User: A leucine on one of the target's helices stands out at this site, with binder side chains gathered around it. The target is a TIGR03086 family protein from Thermocrispum, and the design is a 63-residue minibinder.

Target sequence: MAGAPGVQSLSGGMELLERAISYTVGTFGAVTPDVLTAATPCREWSVQDLLDHLNDGMSALGEAFDDGWVHVDADLQDRCPLDVLRESARALLAIIAERRAGVPTVDIDGREIAGAVVAVTGALELAVHGWDLAQGCGAPRPLPDGLAADLLRLAPLLVTDEDRPGRFADPVPVPAASSSSDRLLAWLGREP

Starting binder: MTKEEAFEKAKELYEENPDNKILKNLYKMFKKEIEEGKDVSIYIKVVESEGFPEFVKKIGKFR

Co-folded model of the target and the binder:
């Protein structure tokens, strides 16, 4: 009679997003100047490109949940992109802590979307790219089992087969005994 | 919206749009997890969101 470790309520989405950010921050320690040009599982992106994408994602989420969010372009501020990313992650975690019950709705392109939906979508994007970053840095770091299981549960709502051509590789087969982390990444076309 | 109301709406959305893959996945996943006794709050929130199929297509562009 085992429950999945780390399974949490998904009603607000913010807890899942918090867990995803915490995992992704844990991958930042492997980023050094030596690896910035290394390839990542995102075939078109180097580690440096992936850091820039992560910063854009953090900003998008921050803007969605906080009217006062300020996007920082590291190039314009003459700042290291990793330092900007750490600051953005810290700021986003603070917003999430303040709004743990969730944000009722967010306006996206003139449409109201439940804040929980935006949060779980962001959680998937940040966690998967955190894994990509760790791979690109040569310091693989599986997603925590509970986080991966929750994300895998929701993935069919967030990624469609129509999106795969030109964007994702086809799903990769995995053994039946594979971890939730391996199953999620393989479903997304990564080689775990 | 109650779990029962949201599930019936998810079913209706799929039945009215049988070629829409997101609505199909929503209905099938919602049904399965109700049967398994899982917390389905996120599916209720999805059903309550105006334009959620269009939103999901757009946000998949973060890659």
């Amino acid at each position: 009679m085992a429950g999945a470790p780390g399974v949490q309520s998904l009603s607000g989405g913010m807890e899942l997003l918090e867990r995803a950010i915490s995992y992704t921050v844990g991958t930042f320690g492997a980023v050094t100047p030596d690896v910035l040009t290394a390839a990542t599982p995102c075939r078109e992106w180097s580690v440096q490109d992936l850091l820039d994408h992560l910063n854009d994602g953090m900003s998008a989420l921050g803007e969605a949940f906080d009217d006062g969010w300020v996007h920082v372009d590291a190039d314009l501020q003459d700042r290291c992109p990793l330092d900007v990313l750490r600051e953005s992650a810290r700021a986003l975690l603070a917003i999430i802590a303040e709004r743990r019950a969730g944000v009722p709705t967010v306006d996206i392109d003139g449409r109201e979307i439940a804040g929980a939906v935006v949060a779980v979508t962001g959680a998937l994007e940040l966690a998967v790219h955190g894994w990509d970053l760790a791979q690109g840095c040569g310091a693989p770091r599986p997603l925590p089992d509970g986080l991966a299981a929750d994300l895998l549960r929701l993935a069919p709502l967030l990624v469609t087969d129509e999106d795969r051509p030109g964007r994702f590789a086809d799903p990769v087969p995995v053994p039946a005994a594979s971890s939730s982390s391996d199953r999620l990444l393989a479903w997304l076309g990564r080689e775990p | 919206m109650t779990k029962e109301e949201a599930f019936e709406k998810a079913k209706e959305l799929y039945e009215e749009n049988p070629d829409n893959k997101i609505l199909k996945n929503l209905y099938k996943m919602f049904k399965k997890e109700i049967e398994e006794g899982k917390d389905v709050s996120i599916y209720i929130k999805v059903v309550e969101s105006e334009g959620f199929p269009e939103f999901v297509k757009k946000i998949g562009k973060f890659r």

Advisor: That is target L157, which meets binder L26, M29 and Y43. Every structure and binding effect discussed here is computed rather than measured. Each design is compared with the working design, the best so far.

User: What do M29N and F62I do?

Advisor: The modelled interface deteriorates, so the starting binder stays. Binder M29 lay against target P156 and L157, and binder F62 against target E125. Polar asparagine may cover the leucine poorly, but the variant cannot be placed reliably.

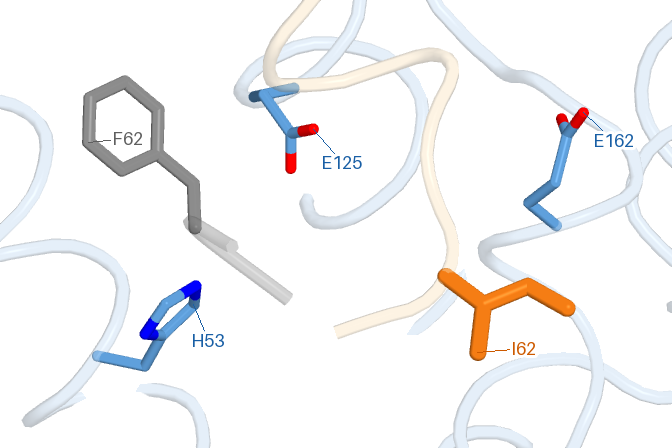
F62I, overlaid on the earlier pose near target H53, E125 and E162, with the old side chain gray, the new orange and the target's residues blue. Only one of the repeated predictions is pictured each time, with dashes for its possible hydrogen bonds; the text counts only contacts that most of the models share.

User: And Y43L with V46E?

Advisor: This design is predicted to bind worse and is dropped. In the binder's third helix, Y43 met target L157 and V46 grazed target V117. A charge among those hydrophobic groups could be costly, though the new pose is uncertain.

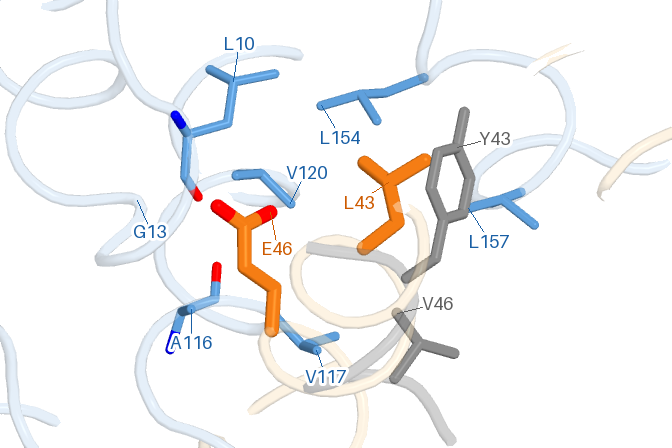
Y43L and V46E, overlaid on the earlier pose near target V117 and L157.

User: What about V56E and K61Y?

Advisor: The calculation disfavors them, and neither is kept. Binder V56 lightly touched target L157 and L158, while binder K61 had no steady partner. Glutamate may be ill suited beside leucines, but no dependable pose confirms that.

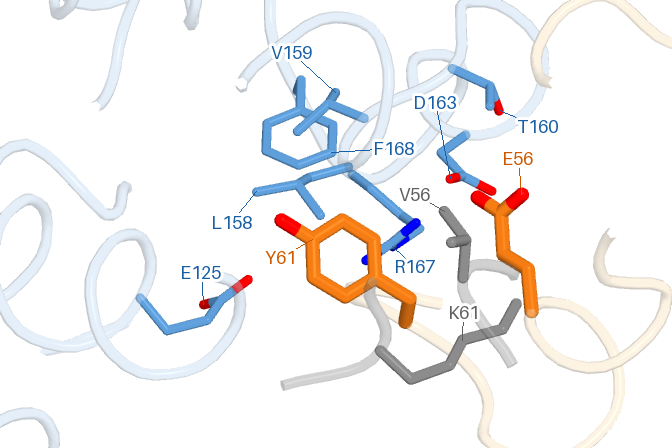
V56E and K61Y, overlaid on the earlier pose near target L158 and D163.

User: How do K21R and K58Q fare?

Advisor: They are expected to hurt, so both lysines stay. Binder K21 formed a salt bridge with target D161, as binder K58 did with target D109. Arginine retains the charge and glutamine removes it, but their contacts are unresolved.

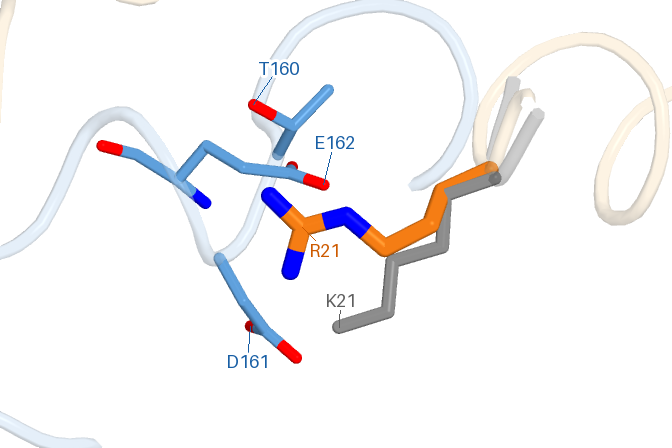
K21R, overlaid on the earlier pose near target T160, D161 and E162.

User: E33K with R63Y?

Advisor: The pair is predicted to be damaging and is set aside. Binder E33 paired with target R153, which lysine might repel, and binder R63 only brushed target R167 and R190. Where this variant sits is unclear.

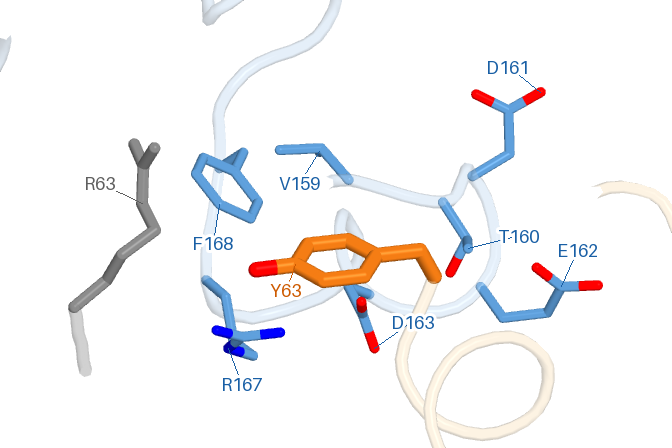
R63Y, overlaid on the earlier pose near target D163, R167 and F168.

User: What happens with K21H and I59Y?

Advisor: The modelled interface improves, making this the working design. Binder H21 gives up the salt bridge to target D161 and rests against target T160 and E162. In the binder's fourth helix, position 59 trades target T121 for I108, perhaps because the ring reaches farther. Binder F62 also gains target V128 and F168, and binder K45 hydrogen-bonds to the backbone of target S11. Neither mutation can be credited alone.

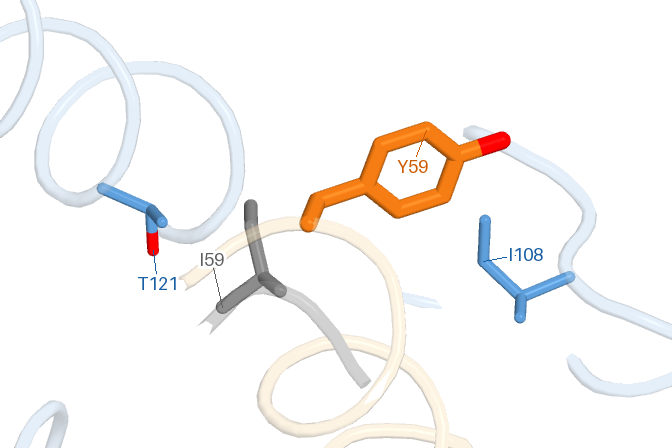
I59Y with target I108 and T121.

User: And N20D with F62I?

Advisor: They are predicted to be advantageous, and both carry forward. Binder loop position 20 has no steady contact before or after. Binder I62 keeps target L124 and E125, loses the ring's other partners and adds a backbone hydrogen bond to target R167. Binder K45 moves from target S11 to A114. F62I fared differently alongside M29N, so the companion mutation or the background probably matters.

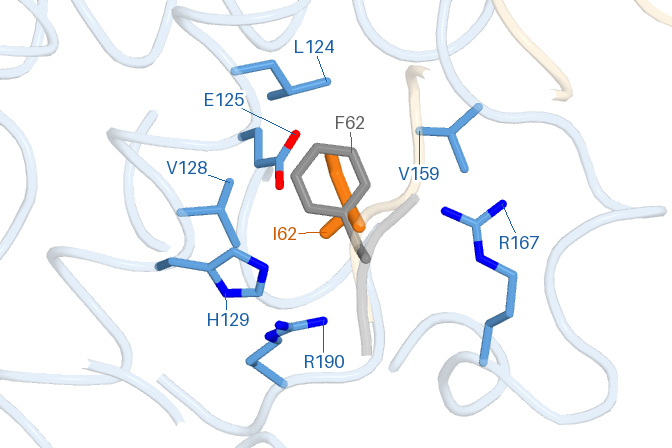
F62I with target L124, E125, V128 and R167.

User: What of K45E and E54N?

Advisor: Predicted binding is worse, and the working design stands. Binder position 45 leaves target A114 for a salt bridge with target R111, while position 54, previously free, grazes target H53. The pose changes, so that bridge is no simple addition to the old interface.

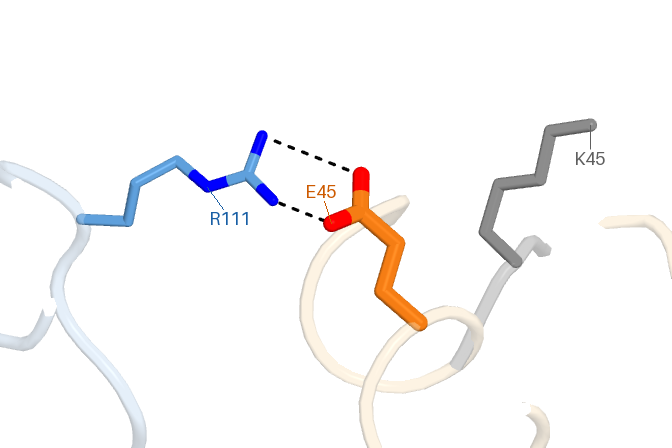
K45E near target R111, with the old binder overlaid on the new pose.

User: How about E33Y and F55V?

Advisor: The modelled interface deteriorates sharply, so both are discarded. Tyrosine cannot reproduce binder E33's salt bridge with target R153. Binder F55 nestled among target I108, I113, V117, V118 and T121, a patch valine is probably too small to fill. No reliable pose separates the two effects.

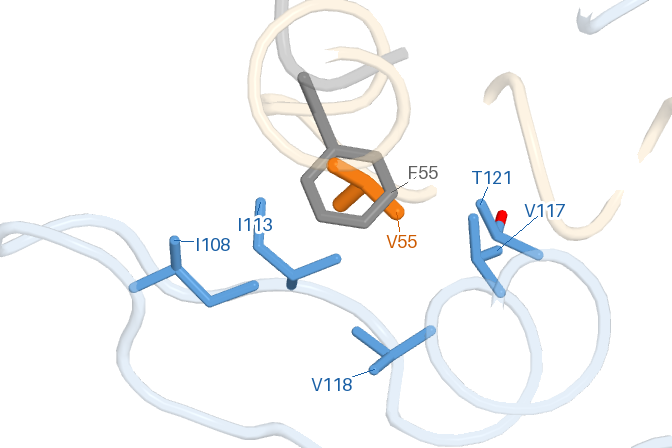
F55V with target I108, I113, V117, V118 and T121.

User: K45L with V46A?

Advisor: This is predicted to bind far better and becomes the working design. Binder L45 still meets target A114, now without a charge, and binder A46 skims target V117 as valine did. Binder I42 gains target V117, and binder E50 forms hydrogen bonds to the backbone of target E112, in a strand. Together the mutations may let the third helix settle more snugly.

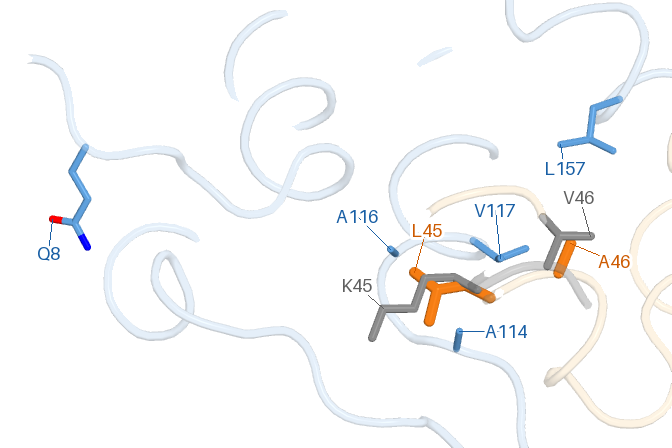
K45L and V46A with target A114, A116, V117 and L157.

User: What do I22S and G51Q do?

Advisor: They are strongly disfavored by the calculation and left behind. Binder I22 leaned on target T160, and binder G51 just reached target R111. Serine offers less packing surface, and the loop may need glycine's flexibility, but the variant's placement is uncertain.

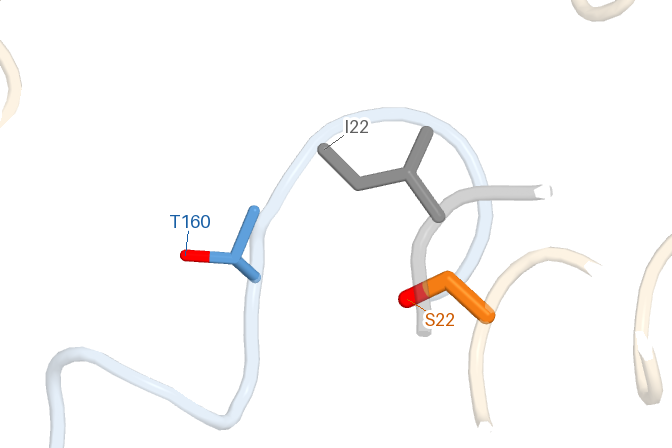
I22S, overlaid on the earlier pose near target T160.

User: And I42V with R63Y?

Advisor: They are expected to hurt badly, so neither stays. Binder position 42 keeps target L154 but exchanges target V117 for Q8 and L157. At the binder's end, Y63 retains target W45 and gains a backbone hydrogen bond to target R190, but loses arginine's salt bridge with target E44. That loss may contribute, as may the broken bond between binder Y59 and target D109.

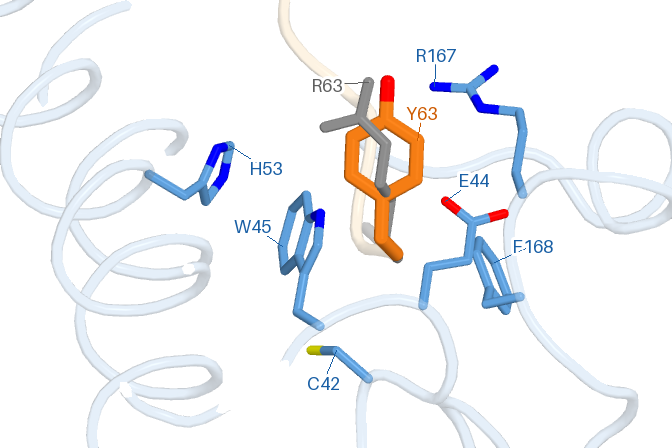
R63Y with target E44, W45 and R167.

User: How do L26I and V56I fare?

Advisor: Predicted binding is much worse, and both are dropped. Binder L26 sat firmly against target L157 and binder V56 against target L158, whereas the isoleucines make only glancing contact. Binder E50 also loses its bonds to target E112. Shape seems to matter even among similar hydrophobic residues.

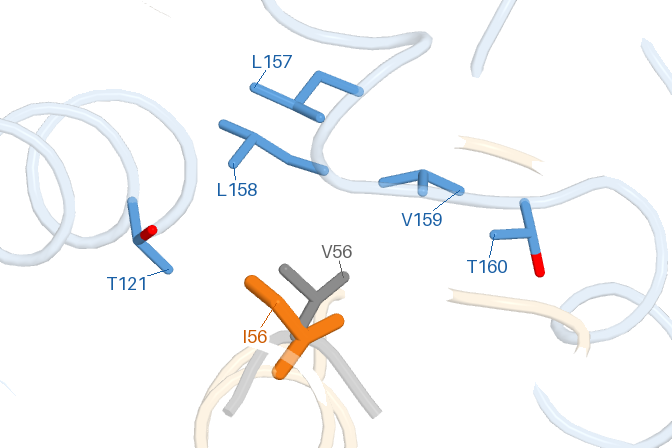
V56I with target T121, L157 and L158.

User: What about A46L and R63Y?

Advisor: The calculation heavily disfavors them, leaving the working design unchanged. Binder L46 presses on target V117 and L157, where alanine made little contact, and binder Y63 again forfeits target E44. Binder I42 loses target V117 and binder E50 loses target E112, suggesting that added bulk displaces the helix.

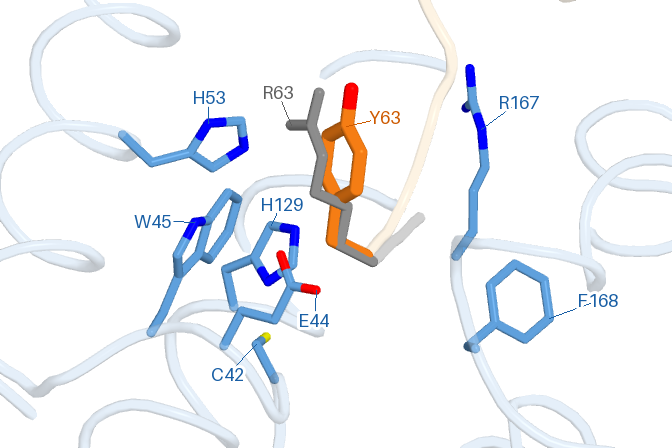
R63Y with target E44, W45, H53 and R167.

User: L45F with I62H?

Advisor: These are predicted to be very damaging and are not kept. Binder F45 extends beyond target A114 to L10 and A116. However, binder H62 abandons isoleucine's partners, target L124, V128 and V159, for faint polar contacts. Histidine may be too polar for that patch.

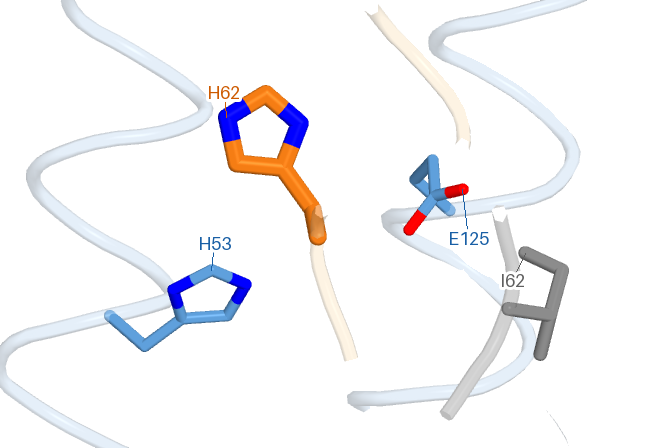
I62H near target H53 and E125, with the old binder overlaid on the new pose.

User: What happens with Y43K and E54F?

Advisor: The modelled interface deteriorates greatly, so the working design holds. In a changed pose, binder position 43 leaves target L157 and merely brushes target R167, while position 54 loses target R111. Lysine probably suits the leucine poorly, and phenylalanine has no charge to complement the arginine.

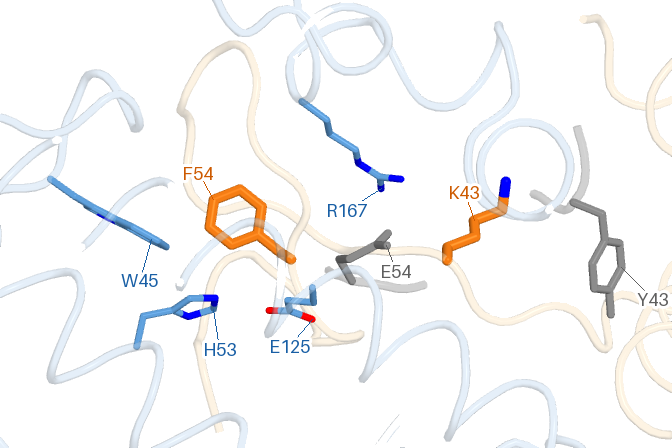
Y43K and E54F near target W45, H53, E125 and R167, with the old binder overlaid on the new pose.

User: And Y43W with V56L?

Advisor: This design is predicted to bind far worse and is set aside. Binder W43 keeps target L157, and binder L56 keeps target L158 while adding T121. Yet binder M29 loses target L157, and binder I42 loses target L154. The larger side chains may pry their neighbours away.

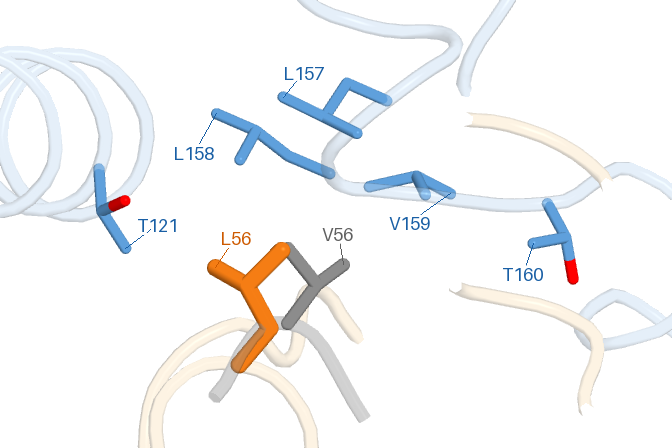
V56L with target T121, L157 and L158.

User: Which design is best overall?

Advisor: The one carrying N20D, K21H, K45L, V46A, I59Y and F62I. It is predicted to bind far better than the start, with a confidently modelled interface.

Final binder: MTKEEAFEKAKELYEENPDDHILKNLYKMFKKEIEEGKDVSIYILAVESEGFPEFVKKYGKIR

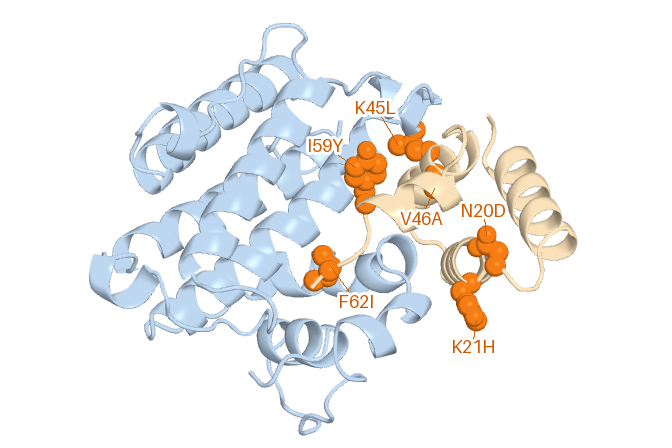
The whole final complex, with the target pale blue, the binder pale orange and side chains that differ from the start as orange spheres.

User: What does this target want from a binder?

Advisor: The predictions favor a closely fitted hydrophobic centre. Binder L26, M29, Y43 and F52 surround target L157, binder V56 meets target L158, and the ring of binder F55 covers the patch around target I113 and V117. They also favor binder isoleucines at 22, 42 and 62, leucine at 45 beside a small residue at 46, and tyrosine at 59 against target I108.

Around that centre, the favored model pairs binder K58, K61 and R63 with target D109, D163 and E44, respectively. Binder N25, S49 and E50 hydrogen-bond to the target's backbone.

Because the mutations come in pairs, preferences at single positions remain inferences. Still, the predictions argue against putting charge in the hydrophobic centre, shrinking binder F55, enlarging binder positions 46 or 56, and replacing the terminal arginine with tyrosine.